A tryptophan sits on a loop of this target, a pyridoxamine 5'-phosphate oxidase family protein from a Chloroflexota bacterium, with a leucine and a histidine right after it. Nearby are a proline-tipped turn and a short stretch of helix. Facing them is a helical minibinder of 63 residues. Nothing here has been tested at the bench: every structure and every effect on binding is a model's prediction.

The target is: MTRSLGNQLPEALQKLLDGSDLAQRVGLTFLLLTTDENGWPQVAMLSVGELVATEPRAVRAGLWLHSGTTKNLTRDGRATLVLIANGNGYYVRTMARRGADLDLGPEGRLAYFTLEVEDVQEDSTDYATLTSGVTFSLKQPEQVVPRWRRTVQALLAAAA

The starting binder is: MTENEKKQAALAKEMGDLLQTALDKGEPYETLMGIKKYFFEKMDPESYDLALDEFYSKNYFQQ

The two are predicted to dock like this:
Amino acid sequence: MTRSLGNQLPEALQKLLDGSDLAQRVGLTFLLLTTDENGWPQVAMLSVGELVATEPRAVRAGLWLHSGTTKNLTRDGRATLVLIANGNGYYVRTMARRGADLDLGPEGRLAYFTLEVEDVQEDSTDYATLTSGVTFSLKQPEQVVPRWRRTVQALLAAAA
Amino acid sequence: MTENEKKQAALAKEMGDLLQTALDKGEPYETLMGIKKYFFEKMDPESYDLALDEFYSKNYFQQ
Repeated sequence: MTRSLGNQLPEALQKLLDGSDLAQRVGLTFLLLTTDENGWPQVAMLSVGELVATEPRAVRAGLWLHSGTTKNLTRDGRATLVLIANGNGYYVRTMARRGADLDLGPEGRLAYFTLEVEDVQEDSTDYATLTSGVTFSLKQPEQVVPRWRRTVQALLAAAA
Repeated sequence: MTENEKKQAALAKEMGDLLQTALDKGEPYETLMGIKKYFFEKMDPESYDLALDEFYSKNYFQQ
């Protein structure tokens, strides 16, 4: 059964996306669903290295400058974040607004979006228990987590 | 193609090759960053951003 929690992220999701504990949060996966130019849903696998919530009504995203997802969001701002956590499915319907690109110097430029929360749906049932969503591990976290930290720092400092 | 465009294409290929080799060998983050800094100072900003984006898109989760 799904129910609407309104247009604010539940506190648990805000904490997961607060920009802290990046190494410990490796494997936490957020699926971002966007609409491609032909109207098909497209999926990106995002992590705490690409997403920060600084307030209950928005998620800040730093994406590859020329990715398909960046093109989709620039054309059509409708996007849904999907996370399975704490026995629940969370389906966060958002409208994306593109800000100024993030400039990380030699780390590159990223497309910056504010994903403005329009509706949060929580999904669970008494008959079954959600045990996990998509997860991953990093072969060489030392090559990745420092880059995630720079992105998150830029997202925290970005203008709304 | 102009001479600058040829120069930028050659730099982009060299950067991509060096970054790929370092990544494949499991070199530490600082080695990858050193390569990025070297080409960041030598390339036009747009050419650098495109080359770096291609490296990221090839080697990390697609977005």

The binder's second helix lies against the target's P106 and E107, its third helix runs past target W64, L65 and H66, and its tail reaches toward target M45. Each mutant is built on the running best and compared with it.

What happens with F40Y/F61P? Binder F40, in the second helix, rests on target G105 and P106, while F61, in the tail, touches target M45 and F136. The mutant ranks better and becomes the running best. Y40 keeps the same partners and P61 only grazes the target, but the neighbouring Q62 gains a backbone hydrogen bond with target M45. Proline may help set the tail's shape, though this pair alone cannot tell us which mutation matters.

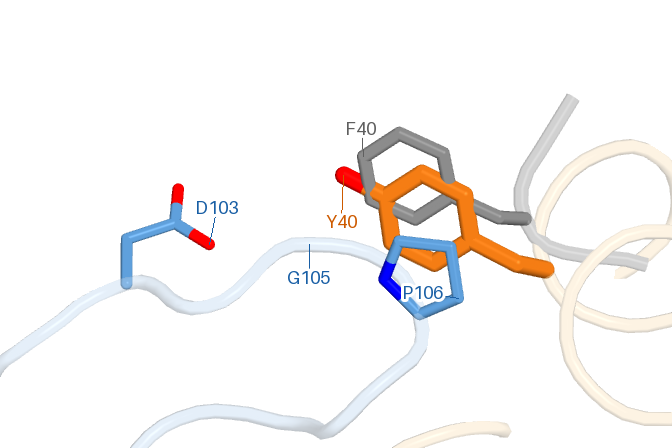
F40Y beside target D103, G105 and P106, with the old side chain in gray, the new one in orange and target residues in blue. Here and below, any dashes link polar atoms that lie close in one sampled model; the description keeps to bonds found in a majority of the models.

How about E27T? This binder loop residue hydrogen-bonds to target Q143 through its backbone. The ranking holds steady, and E27 stays. Threonine makes the same bond, as one would expect of a contact that needs no side chain.

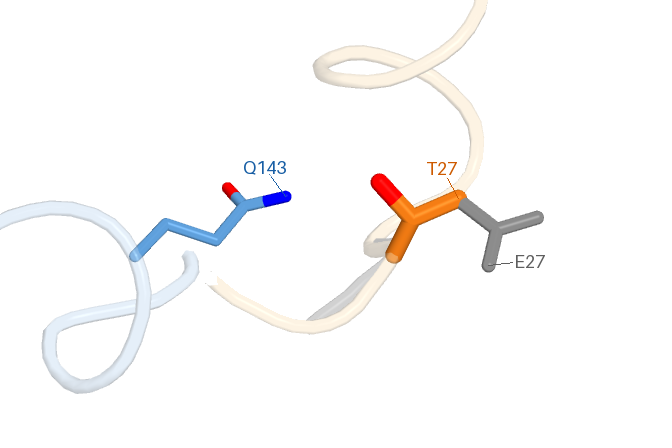
E27T next to target Q143.

Does L32M make a difference? In the binder's second helix, L32 just brushes target Q143. The mutant ranks about the same and is set aside. Methionine sits more fully against Q143, but that extra touch on a polar side chain seems to be worth little.

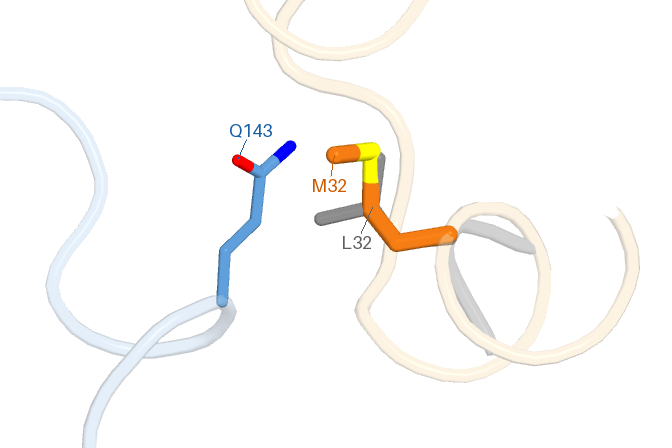
L32M with target Q143.

What does the reversal Y40F do? Binder Y40 lies on target G105 and P106. Without its hydroxyl, the design is expected to be a weaker binder, so tyrosine stays. Phenylalanine covers the same residues, so the local contacts don't explain the drop. Still, the reversal isolates position 40 and shows that tyrosine helps when P61 is present.

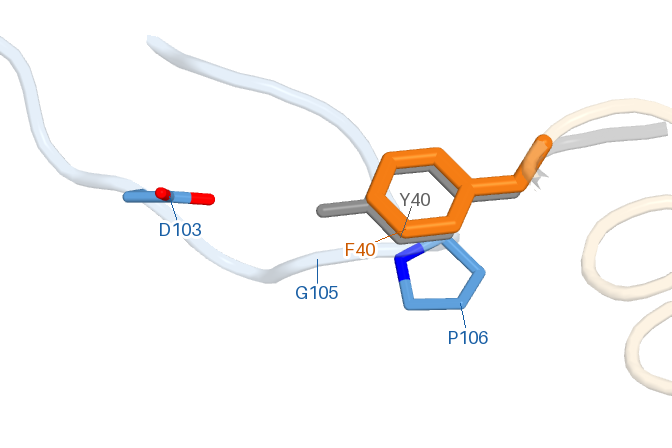
Y40F near target D103, G105 and P106.

And K37S? Binder K37, also in the second helix, leans on target P106. The ranking hardly moves, and lysine is kept. Serine still reaches the proline, suggesting that neither length nor charge is needed here.

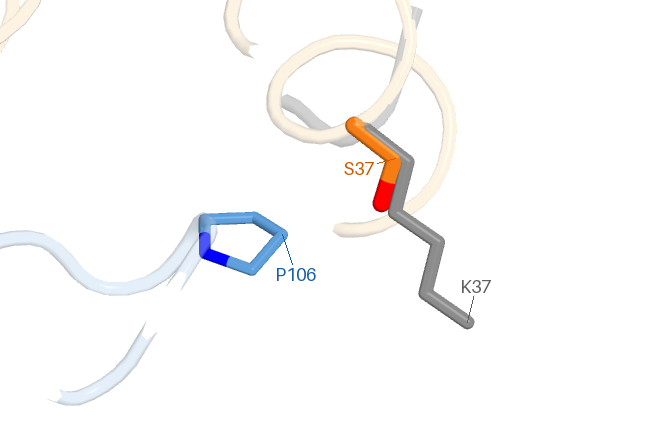
K37S alongside target P106.

What comes of D49Q? From the binder's third helix, D49 forms a salt bridge with target R109. This mutant is expected to be a stronger binder and takes over as the running best. Glutamine lies against target L65 and R109 and hydrogen-bonds to the R109 backbone. Its extra reach probably allows a closer fit, worth more than a surface salt bridge that competes with water. Meanwhile, binder D53 loses its hydrogen bonds to the backbone of target L65 and H66.

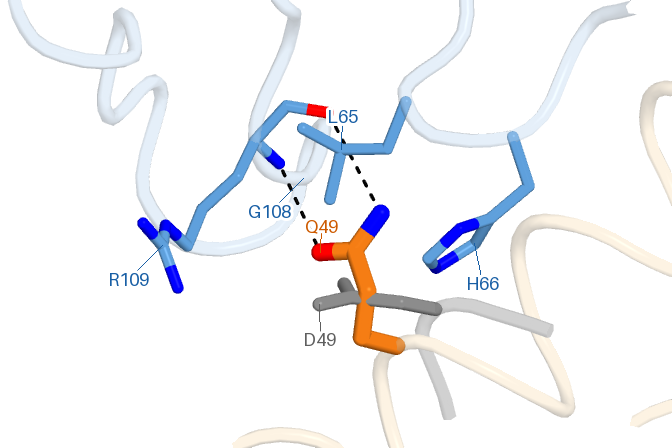
D49Q among target L65, H66, G108 and R109.

How does D24N/K36A fare? D24, in the binder's first helix, has no lasting contact with the target, whereas K36, in the second, rests on target P106 and pairs with E107. The mutant ranks worse and is dropped. N24 remains out of contact, A36 scarcely reaches P106, and binder M33 loses touch with target P106 and R150. Stripping the side chain at 36 is the likelier cause, but the mutations were not separated.

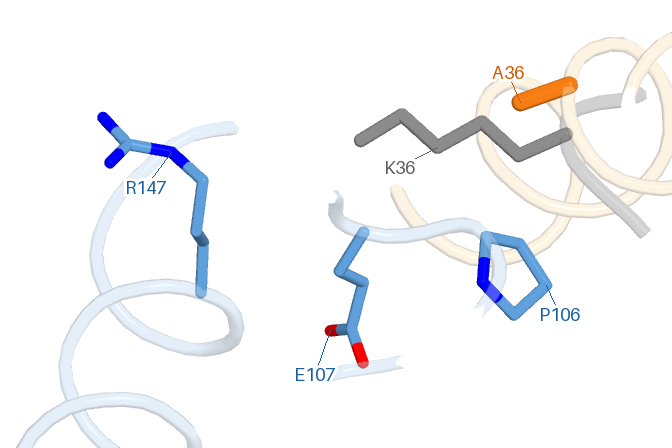
K36A with target P106, E107 and R147.

What about K36Y, which replaces that same lysine and its contacts with target P106 and E107? It ranks level with the running best, so K36 remains. Tyrosine lies against both residues without a salt bridge. Taken with the alanine mutant, this hints that covering the turn matters more than carrying a positive charge.

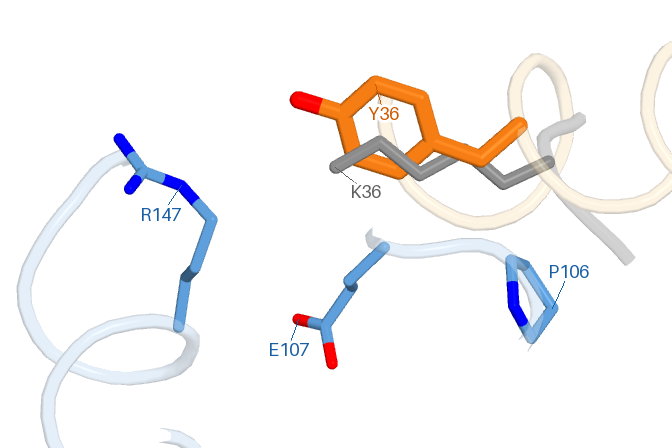
K36Y beside target P106, E107 and R147.

Does Q63E change things? The binder's terminal Q63 nestles against target L46, L63 and W64, and hydrogen-bonds with W64, G68 and T69. The predicted binding is essentially unchanged, and glutamine stays. E63 gives up those contacts for a hydrogen bond to target Q42, while binder Y60 and Q62 pick up target W64 and L63. The tail seems to have more than one acceptable arrangement.

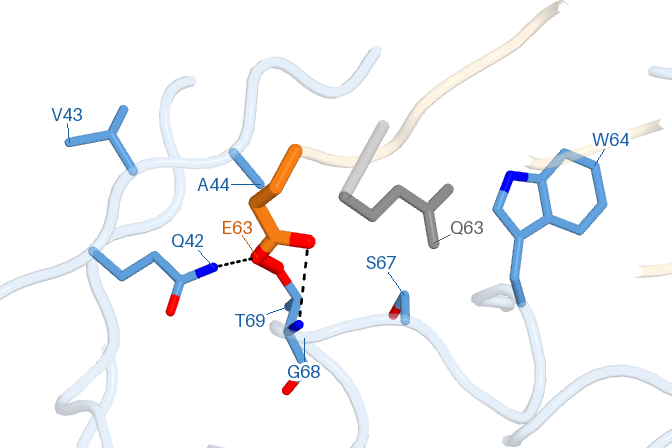
Q63E amid target Q42, V43, A44, W64, S67, G68 and T69.

What is the effect of Y29F? Binder Y29, early in the second helix, hydrogen-bonds to target E107 and R150 and sits against E107, Q143, P146 and R147. The mutant ranks about the same and is not adopted. Phenylalanine loses the hydrogen bonds yet touches all these residues, so the ring probably does most of the work.

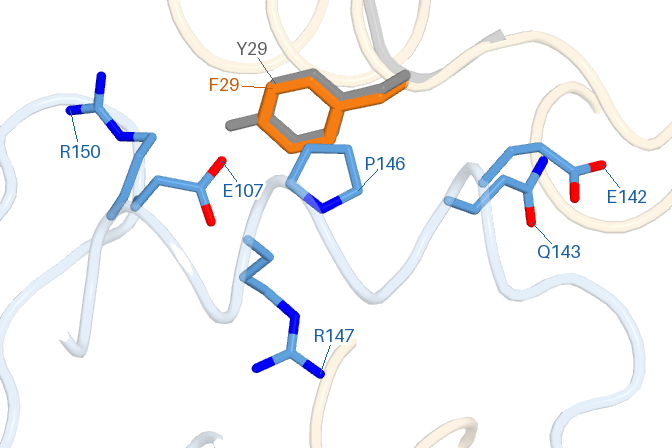
Y29F surrounded by target E107, E142, Q143, P146, R147 and R150.

Where does D53E lead? In the binder's third helix, D53 now makes only glancing contact with target L65 and H66. The mutant ranks better, making it the new running best. Glutamate settles against target W64, L65 and H66, hydrogen-bonding to the backbone of L65 and H66 and to the histidine side chain. One more methylene apparently brings the carboxylate within comfortable reach of the loop. Binder Q49 and L50 also close in on H66.

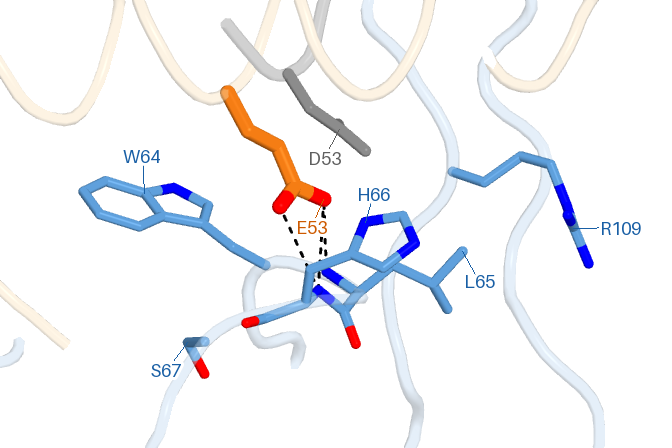
D53E facing target W64, L65, H66, S67 and R109.

How does the design respond to G26Y? G26, in the loop between the binder's first two helices, lightly touches target Q140 and Q143. The result is expected to be a far weaker binder and is discarded. Tyrosine finds no stable partner, binder L23 leaves target Q140, and binder E27 loses its backbone bond to Q143. The loop may need a backbone shape that glycine adopts easily, or there may be no room for a ring.

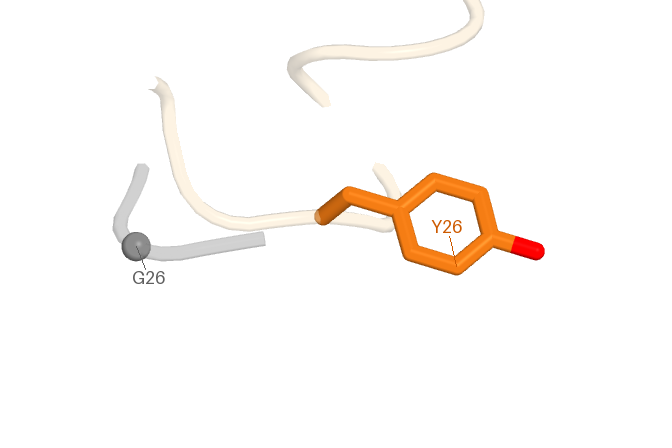
G26Y, with the old binder laid onto the new pose and no target residue close enough to be drawn.

What does E53N bring? Binder E53 holds the target's W64, L65 and H66 loop through packing and hydrogen bonds. The mutant ranks worse, so glutamate stays. Asparagine only skims L65 and H66, much as aspartate did. Both are a carbon shorter than glutamate, which points to reach as the likely problem.

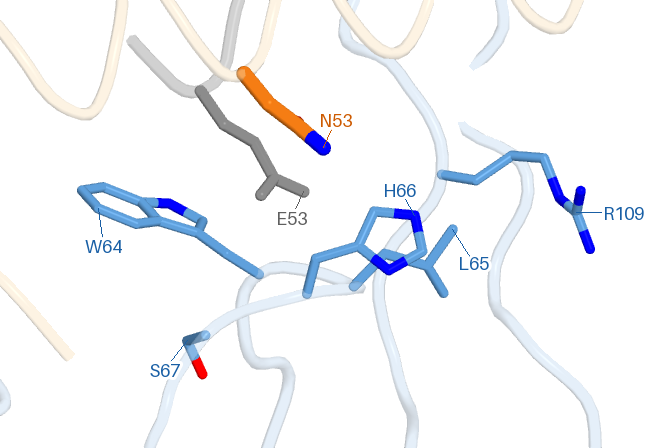
E53N opposite target W64, L65, H66, S67 and R109.

How does Y40W compare? Binder Y40 still covers target G105 and P106. The ranking shows no real change, and tyrosine is retained. Tryptophan lies on the same spot. Both rings are larger than phenylalanine's side chain and carry a polar group, which might be why they do better, though neither shows a hydrogen bond to the target.

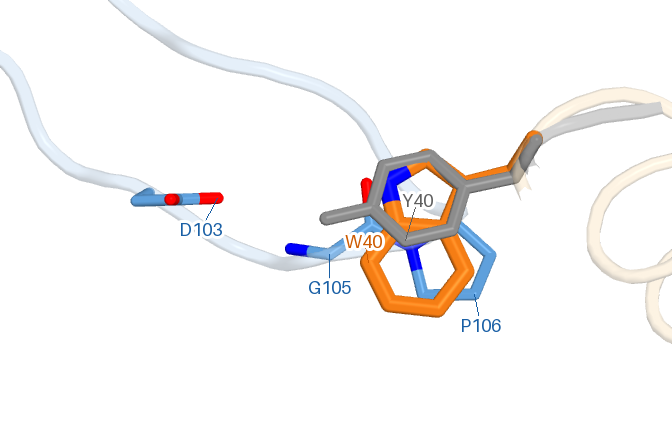
Y40W by target D103, G105 and P106.

And M33F? In the binder's second helix, M33 touches target P106 and E107. This one ranks on a par with the running best and is left behind. Phenylalanine keeps those contacts and extends to target R150, but binder L23 slips off target Q140, so gain and loss may cancel.

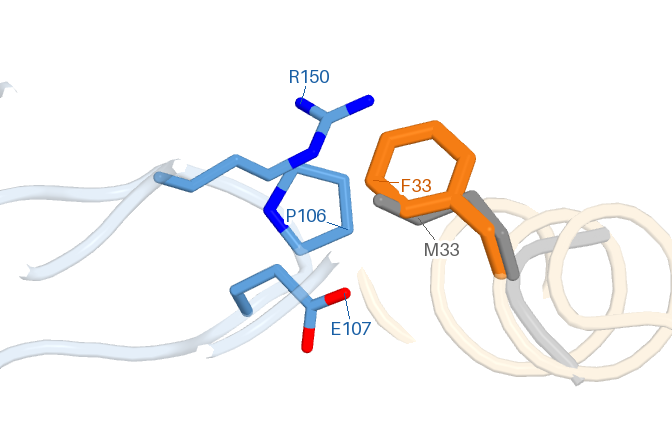
M33F with target P106, E107 and R150.

What happens when M33L/Q63E is made? Binder M33 rests on target P106 and E107, and Q63 sits against target L46, L63 and W64, with hydrogen bonds to W64 and T69. The pair leaves the ranking about where it was, and neither mutation is kept. L33 touches only E107. This time E63 preserves most of glutamine's contacts, though it lies near the like charge of target E50. Both positions appear to have some latitude.

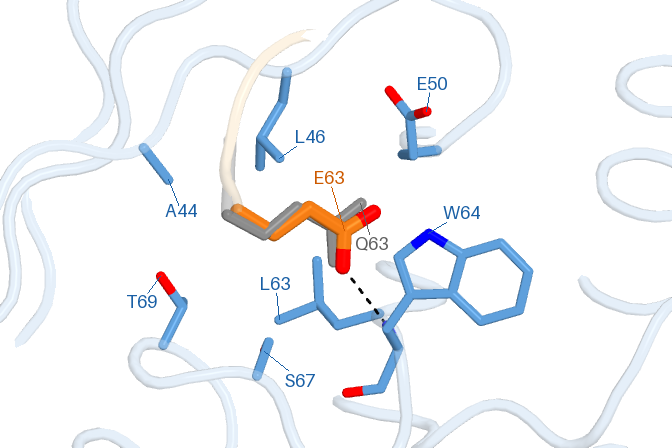
Q63E among target A44, L46, E50, L63, W64, S67 and T69.

How does E53R turn out? The glutamate it replaces is the binder residue bonded to target L65 and H66 and resting on W64. The mutant is expected to be a weaker binder, and E53 remains. Arginine keeps only a hydrogen bond to the H66 backbone, and binder Q49 loses its packing on target L65 and H66. Length alone is evidently not enough: the loop seems to want a hydrogen-bond acceptor at glutamate's distance.

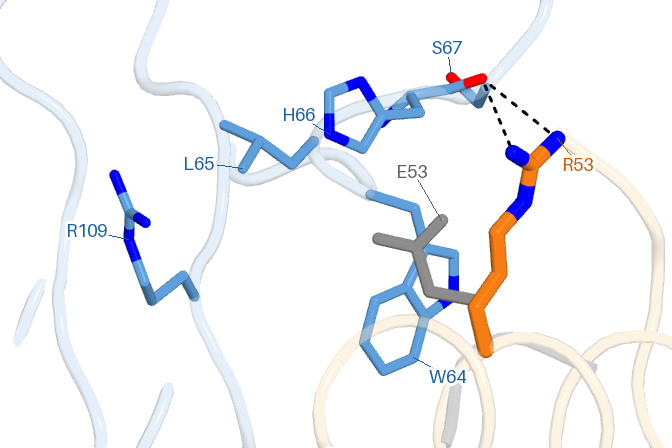
E53R near target W64, L65, H66, S67 and R109.

What of L23M/Q62H? L23, in the binder's first helix, touches target Q140, while Q62, in the tail, bonds backbone to backbone with target M45. The mutant ranks much the same and is not carried forward. M23 trades Q140 for a faint contact with Q143. H62 keeps the bond to M45, which plausibly explains why that swap is tolerated.

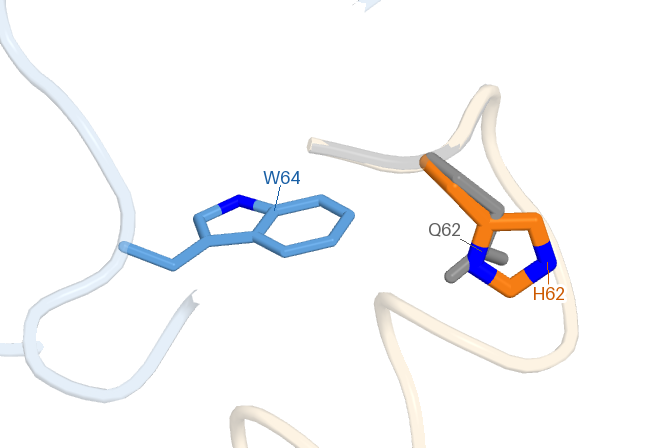
Q62H close to target W64.

What does P61L/Q63W do to the tail? Binder P61 now rests on target F136, and Q63 lies against target L46, L63 and W64 while bonding to W64 and T69. The mutant ranks worse and is rejected. L61 has no consistent contact, and W63 merely brushes target V43, A44 and M45. Tryptophan may be too bulky, or the tail may miss proline's stiffness; the pair cannot tell us which.

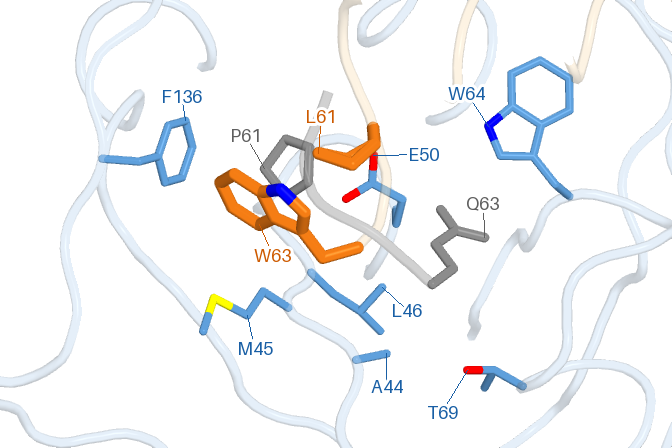
Q63W and P61L with target A44, M45, L46, E50, W64, T69 and F136.

The best design overall carries F40Y/D49Q/D53E/F61P. It ranks far better than the start, and its interface is predicted with confidence.

Its sequence is: MTENEKKQAALAKEMGDLLQTALDKGEPYETLMGIKKYFYEKMDPESYQLALEEFYSKNYPQQ

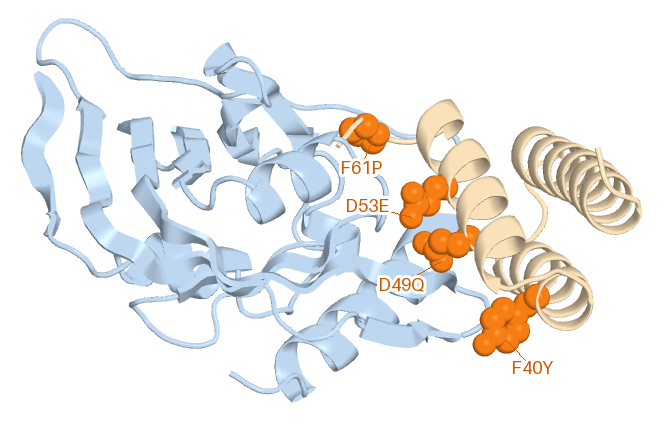
The whole final complex, with the target in pale blue, the binder in pale orange and the side chains that differ from the start as orange spheres.

So what does this target want from a binder? The predictions favor polar side chains of the right length along its W64, L65 and H66 loop: glutamate at binder position 53, and glutamine at 49 to reach target R109 as well. Over target G105 and P106, they favor tyrosine or tryptophan at binder position 40, probably with a sizeable side chain at 36. Tyrosine or phenylalanine serves at 29, against the target's helix. Binder Y48 and Y56 bond to the backbone of target P106 and E107, but were never varied. The favored tail has proline at 61, never tested alone, and glutamine or glutamate at 63.

Binder positions 27, 32, 33 and 37 accept the replacements tried, and neither the salt bridge at 36 nor the one at 49 appears essential. The predictions argue against aspartate, asparagine or arginine at 53, phenylalanine at 40, and the pairs D24N/K36A and P61L/Q63W. Above all, they favor keeping the glycine at binder position 26 over putting a bulky ring there.